# Substitutions in a minibinder against a DUF2190 domain-containing protein

A loop tyrosine, just beyond a run of glycines and alanines, marked the binding site on the target, a DUF2190 domain-containing protein from Bacillota. The site also included arginines near the amino terminus and several loop aspartates. The starting design, an 81-residue minibinder, met this surface with helices 2, 3 and 4.

Target sequence: MARRLVLKGSLNGTDQILREFPVGDSQNIKRGDIVVLTSNKAVIAADAAAAGTVLGVSDTDIVTTTATAADVIKVDINPASIYRAAYIGAATPAIGNKYDMGGAAYQFDADDTTGGWIQVVGNVDTAAKEADIILTNRVFGIA

Starting binder sequence: SERERFLRAGEEALRRMQNLIDQIEDPEKKAKAERLLRRIRAYLEEMDYEEFIDALYMLLQMVPEGFKRDFFAIIMEFMAS

Co-folded model of the target and the binder:
């Protein structure tokens, strides 16, 4: 069963900030998936997300083939939002380390720090293989 | 059975995707796609249907632009099967 991201709190006590974005073609996005901005549209995140591209976590489900103006999602763009994420790999995640994405846009690979952008902030559970994280390489910074 | 249908259709999709990945010229992009495909195969073998689909869409996102139409067609044919 897919363990998509779940909001747990924030670094600074603020609430999630939901903003609407048009969705790209050929997408299958669910609430709790990480999305990036590509050519002014939200698309599912992939490995080694570049600096300045990470929008945040989708709050909406959508499937597109050829996207239209009606195909939009709401994204939590608050860079302080803390999410609970599952991970893969044999290593124990270290607090403060940045990891690259695992096999889907809701998990990180604890064995892969190359191009890492998913940062562990605490509550590492090696039995359940999950931890609290924040997303870096954000489009929108903290004011 | 439902298990047998998923395995058969999934194996065919992965075979077709491997054939496309073999044509990728950029060795770094090719290696990344092959790494993800190995993870996708594990989802198939573990009967992790939702994770399998999610990872197919991630693979679609990471392949070069010229391959995207063909990868998407494989996904759609799998979903229809």
């Amino acid at each position: 069963m897919a363990r998509r991201l779940v909001l747990k709190g924030s670094l600074n006590g603020t609430d999630q900030i939901l903003r609407e974005f048009p969705v790209g073609d050929s997408q299958n996005i669910k609430r709790g998936d990480i999305v990036v901005l590509t050519s002014n549209k939200a698309v599912i995140a992939a490995d080694a997300a570049a600096a300045g591209t990470v929008l945040g976590v989708s709050d909406t489900d959508i499937v597109t083939t050829t996207a239209t103006a009606a195909d939009v999602i709401k994204v939590d763009i608050n860079p302080a939002s803390i999410y609970r994420a599952a991970y893969i790999g044999a290593a124990t995640p270290a607090i403060g380390n940045k990891y690259d994405m695992g096999g889907a846009a809701y998990q990180f690979d604890a064995d892969d720090t190359t191009g890492g952008w998913i940062q562990v902030v605490g509550n590492v559970d090696t039995a359940a293989k999950e931890a609290d994280i924040i997303l870096t390489n954000r489009v929108f910074g903290i004011a | 059975s439902e298990r047998e249908r998923f395995l058969r259709a999934g194996e065919e999709a992965l075979r077709r995707m491997q054939n496309l990945i073999d044509q990728i010229e950029d060795p770094e992009k090719k290696a990344k796609a092959e790494r993800l495909l190995r993870r996708i195969r594990a989802y198939l073998e573990e009967m992790d249907y939702e994770e399998f689909i999610d990872a197919l869409y991630m693979l679609l996102q990471m392949v070069p632009e010229g391959f995207k139409r063909d990868f998407f067609a494989i996904i759609m044919e799998f979903m229809a099967s």

All structures and binding effects described here were computed, not measured. Each candidate carried substitutions in the binder and was compared with the parent sequence, the best design up to that point.

## K32V/L60Q

In helix 2, K32 formed a salt bridge with target D47, while L60 in helix 3 grazed target S26. The predicted change in binding for K32V/L60Q was a large decrease. No reliable complex emerged. Losing the charge pair may have contributed, although neither substitution was tested alone.

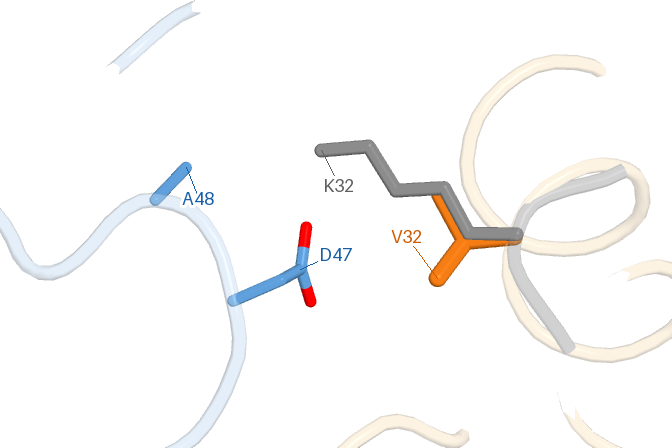
K32V laid onto the parent pose near target D47 and A48, with the old side chain gray, the new one orange and target residues blue. Throughout, dashed lines are the polar contacts of just the one model drawn; the description keeps to bonds found in a majority of the models.

## K32E/F72W

This candidate reversed the charge facing target D47 and enlarged F72, which rested on target S26 and T65 from helix 4. The pair sharply reduced predicted binding. The binder could not be placed reliably, perhaps because glutamate repelled D47 or tryptophan was too bulky.

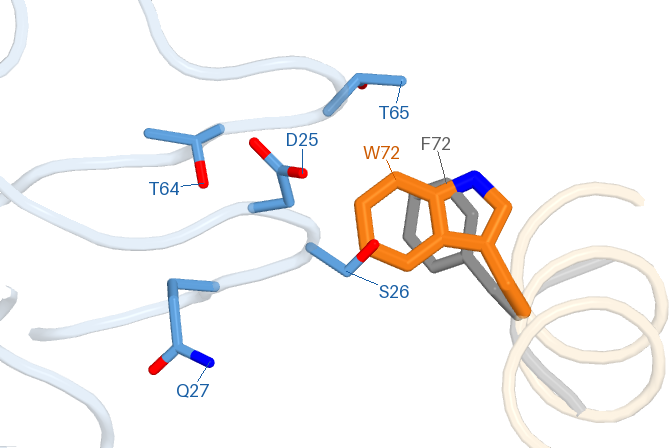
F72W laid onto the parent pose near target S26, Q27 and T65.

## R35K/D54E

R35 in helix 2 had no steady partner, whereas D54 in helix 3 paired with target R4 and hydrogen-bonded to target Y106. The computed effect was strongly unfavorable. K35 reached target D109 and D112. E54 bridged to target R4 and K30, but lost Y106 and approached target D33, suggesting that the longer side chain misplaced its negative charge.

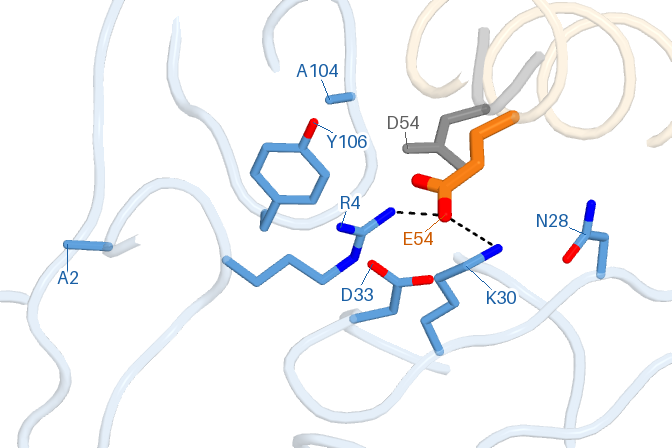
D54E among target R4, K30, D33 and Y106.

## Y57L/F72Y

Y57 in helix 3 lay across target S26, Q27 and N28, and F72 covered target S26 and T65. By the model's reckoning, Y57L/F72Y bound far more weakly than the parent sequence. Its position on the target was uncertain; leucine may have been a poor replacement for the broad ring.

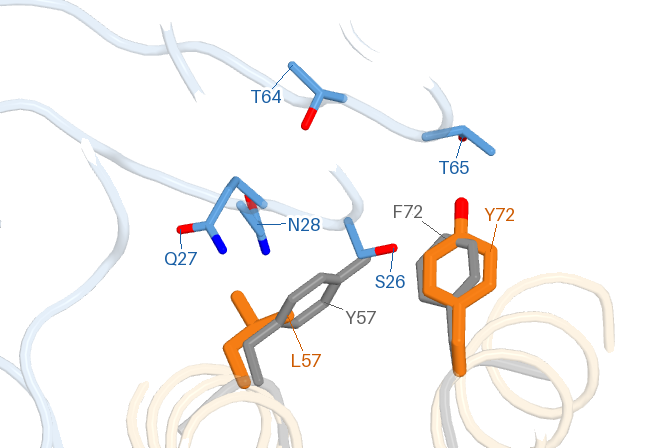
Y57L/F72Y laid onto the parent pose near target S26, Q27, N28 and T65.

## R35L/F72I

Aliphatic residues replaced the unpartnered R35 and the F72 ring over target S26 and T65. The predicted change in binding was a steep fall. Without a dependable pose, contacts could not explain the result.

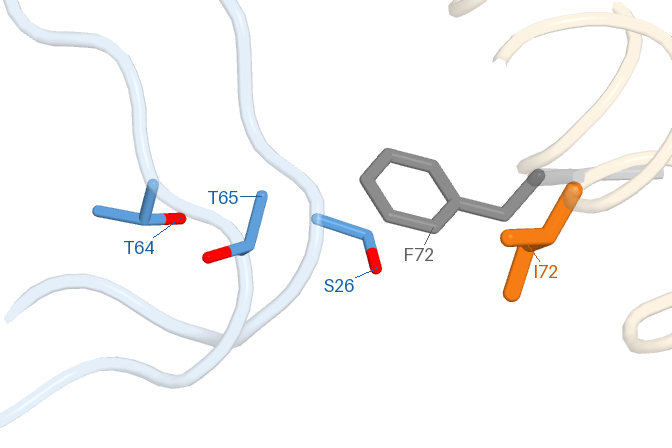
F72I beside target S26, T64 and T65.

## D48R/F72L

The binder's loop residue D48 only brushed target M1, while F72 lay on target S26 and T65. These substitutions did essentially nothing to predicted binding and were not retained. R48 found no steady partner, and L72 kept only S26. A ring at position 72 thus seemed dispensable in this combination.

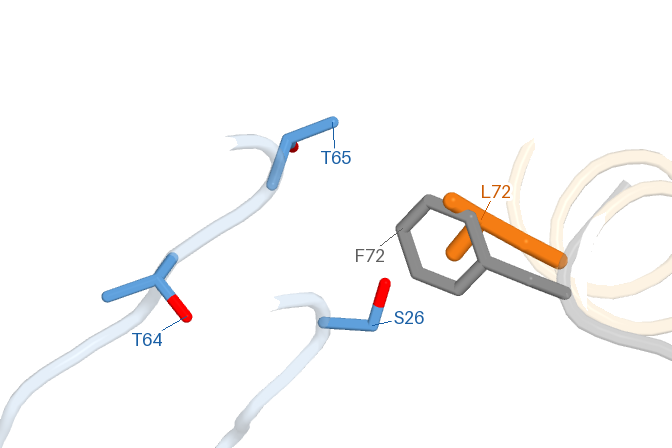
F72L beside target S26, T64 and T65.

## R35K

R35, which made no lasting target contact, was next changed alone. The computed effect was favorable, and this candidate became the parent sequence. K35 formed salt bridges with target D109 and D112, its compact charged tip apparently suiting the acidic pair. This also implicated D54E in the earlier loss with R35K/D54E.

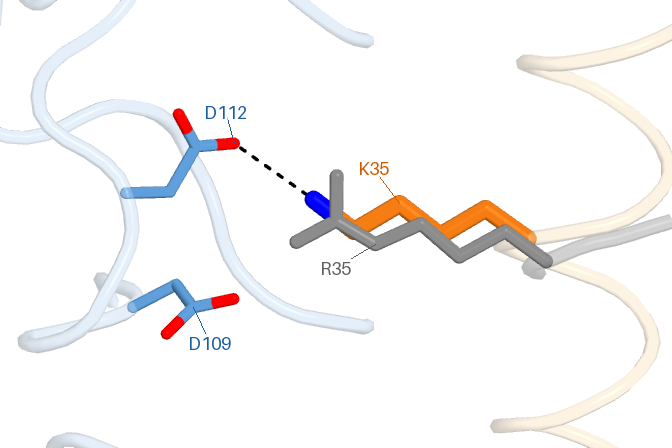
R35K beside target D109 and D112.

## R39K/I53L

R39 in helix 2 leaned on target I88, and I53 in helix 3 scarcely reached target N28. The model judged R39K/I53L a much weaker binder. L53 remained peripheral, while K39 bridged to target D109 and D112. Binder L36 lost target G103 and binder Y43 lost target Q107, so the new bridges may have come at the cost of shifting helix 2.

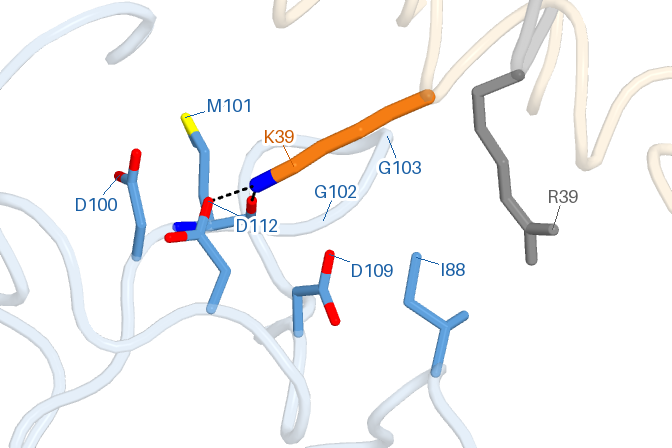
R39K among target I88, M101, G102, D109 and D112.

## Y43K

Y43 in helix 2 rested on target G103 and hydrogen-bonded to target Q107. Predicted binding showed a large decrease with Y43K. Lysine made no steady contact, and binder E51 lost its hold on target M1 and A2. A flat ring probably covered the exposed glycine backbone better than a flexible, charged chain could.

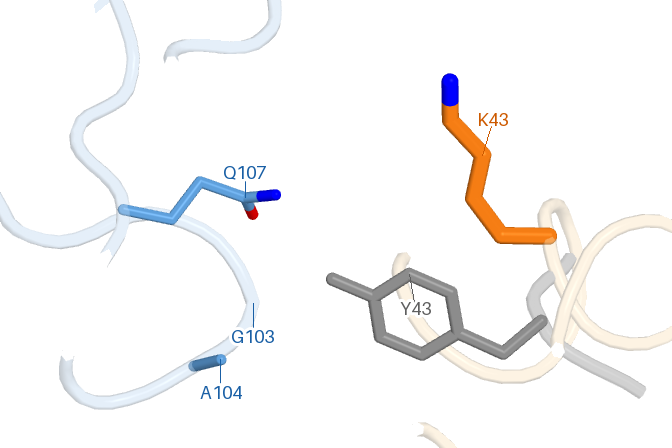
Y43K near target G103, A104 and Q107.

## E51L/A55S

In helix 3, E51 hydrogen-bonded to the backbone of target M1 and A2, and A55 lightly touched target G103. Together the substitutions improved predicted binding, and both were carried forward. L51 settled against target Y106, S55 hydrogen-bonded to the G103 backbone, and binder R39 engaged target G102 and D109. Hydrophobic packing, the new polar contacts or both could have supplied the gain.

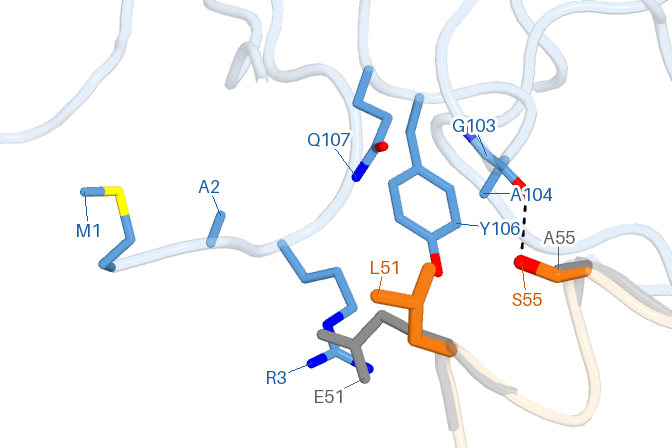
E51L/A55S with target M1, A2, G103 and Y106.

## L51Y/M58W

L51 touched target Y106, while M58 in helix 3 nestled among target A46, M101, G103, A104 and A105. The computed effect of enlarging both was strongly unfavorable. Y51 added target M1 and A2, and W58 reached target I44, A45 and Y106 but left A46. Binder R39 lost target G102, suggesting that extra bulk disturbed the fit.

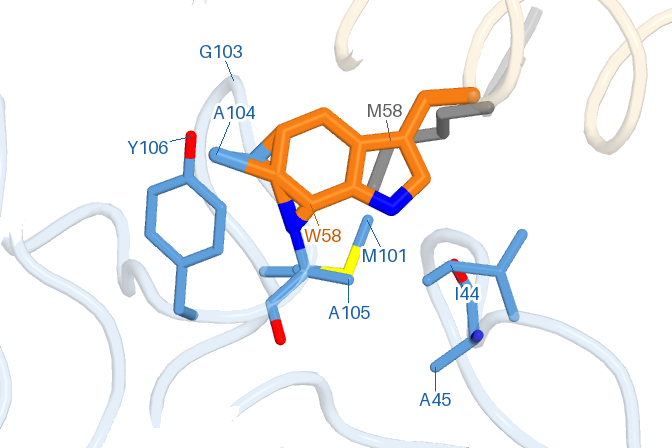
M58W among target I44, A45, M101, G103 and Y106.

## F72Y

F72, lying on target S26 and T65, received a hydroxyl group. By the model's reckoning, F72Y bound about as well as the parent sequence, which was kept. Y72 preserved the packing and added a hydrogen bond to T65, perhaps merely replacing one to water. This tolerance pointed to Y57L as the likelier liability in Y57L/F72Y.

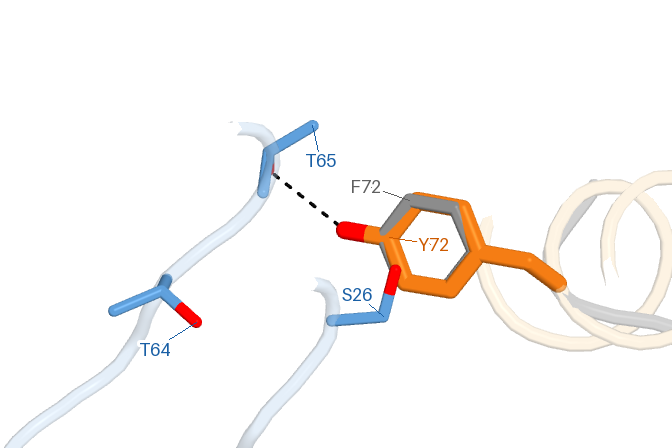
F72Y beside target S26, T64 and T65.

## L51F/Y57M

L51 lay against target Y106, and Y57 spanned target S26 to N28. The predicted change in binding for L51F/Y57M was a decrease. F51 spread onto target G103, A104 and Q107, M57 gave up S26, and binder L36 lost G103. Either crowding at position 51 or removal of the ring at 57 could have been responsible.

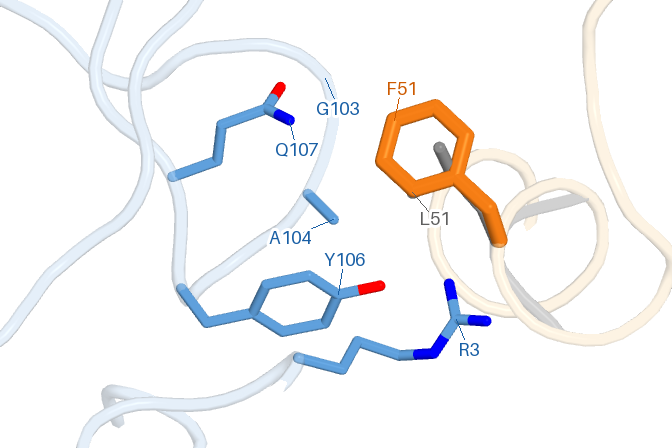
L51F among target G103, A104, Y106 and Q107.

## Y43F

In this parent sequence, Y43 rested on target G103 without bonding to target Q107. Removing its hydroxyl left predicted binding essentially unchanged, and Y43F was not adopted. F43 still covered G103. Set against Y43K, this suggested that the ring was the useful part.

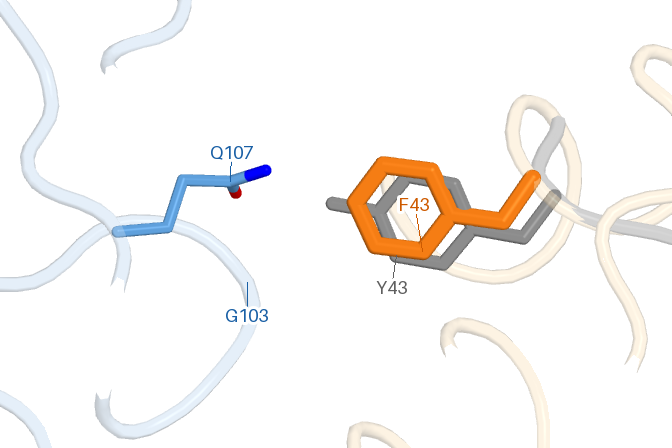
Y43F near target G103 and Q107.

## R39K/Y43F

R39 hydrogen-bonded to the backbone of target G102 and paired with target D109, while Y43 covered target G103. The computed effect was neutral, and the parent sequence stood. K39 traded G102 for target I88 but kept D109, and F43 stayed on G103. Since lysine was tolerated here, the loss with R39K/I53L may have reflected I53L or the earlier background.

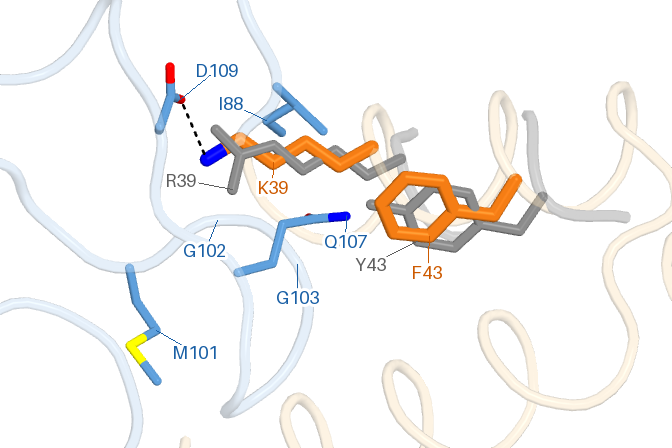
R39K/Y43F with target I88, G102, G103 and D109.

## R39H/Q61I

R39 held target G102 and D109, while Q61 in helix 3 hydrogen-bonded to target Q27 and lay against target V43 and I44. The model rated R39H/Q61I a far weaker binder. H39 touched target I88 and G103, I61 kept only I44, and binder Y57 lost its packing. Removing polar anchors from two helices probably unseated the binder, though their separate contributions were unresolved.

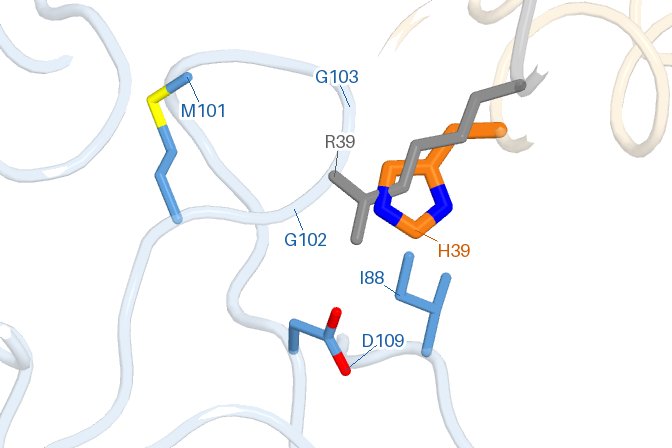
R39H near target I88, G102, G103 and D109.

## K32R/M58V

K32 paired with target D47, and M58 contacted target A46, M101 and G103 to A105. The substitutions improved predicted binding, and both were kept. R32 retained the salt bridge and added a hydrogen bond to the D47 backbone, while V58 touched only A46 and M101. Arginine's extra hydrogen-bond donors may have helped, as may a smaller residue beside the target loop; neither was tested alone.

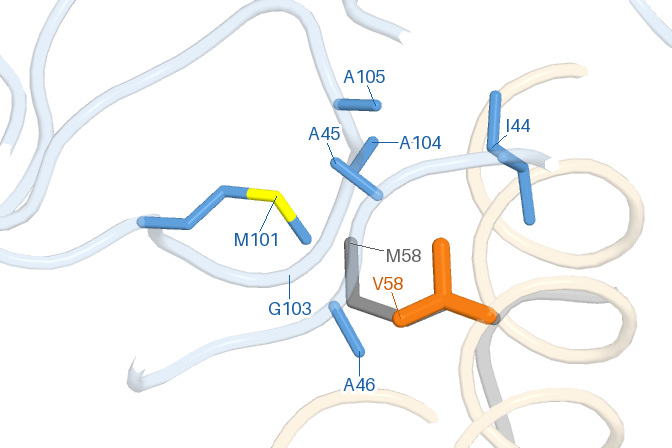
M58V among target A46, M101, G103, A104 and A105.

## R35K/E51L/A55S/K32R/M58V and the preferences of the site

The best design combined these five substitutions and was predicted to bind far better than the starting design.

Final binder sequence: SERERFLRAGEEALRRMQNLIDQIEDPEKKARAEKLLRRIRAYLEEMDYELFIDSLYVLLQMVPEGFKRDFFAIIMEFMAS

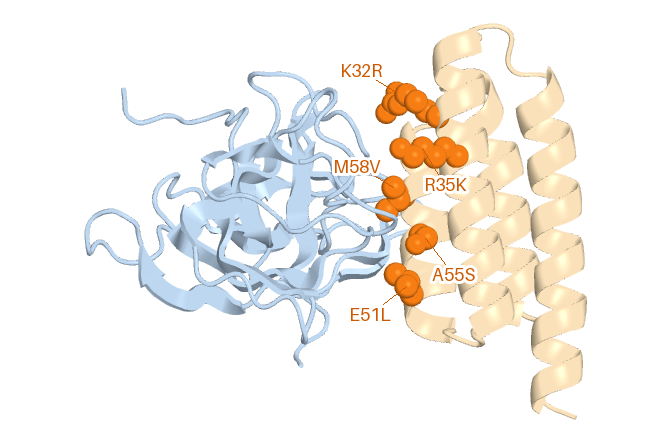
The final complex, with the target pale blue, the binder pale orange and side chains that differ from the start as orange spheres.

On binder helix 2, the predictions favored positive side chains facing the target's aspartates: R32 at D47, K35 at D112, and arginine or lysine at position 39 against D109. Binder L36 and an aromatic ring at position 43 covered target G103.

On helix 3, they favored the short acid D54 against target R4 and Y106, with binder D48 and E50 also pairing with the amino-terminal arginines. Modest side chains, each introduced as half of a pair, suited the center: L51 on target Y106, S55 at the target G103 backbone, and V58 on target A46 and M101. Binder Y57 and Q61 supplied a broad ring and an amide around target Q27, while position 72 on helix 4 tolerated some variation.

The predictions argued most directly against glutamate at binder position 54 and lysine at 43. Less certainly, because the evidence came from paired substitutions, they disfavored removing the positive charge at 32 or 39, the ring at 57 or the amide at 61, and placing bulky aromatics at 51 or 58.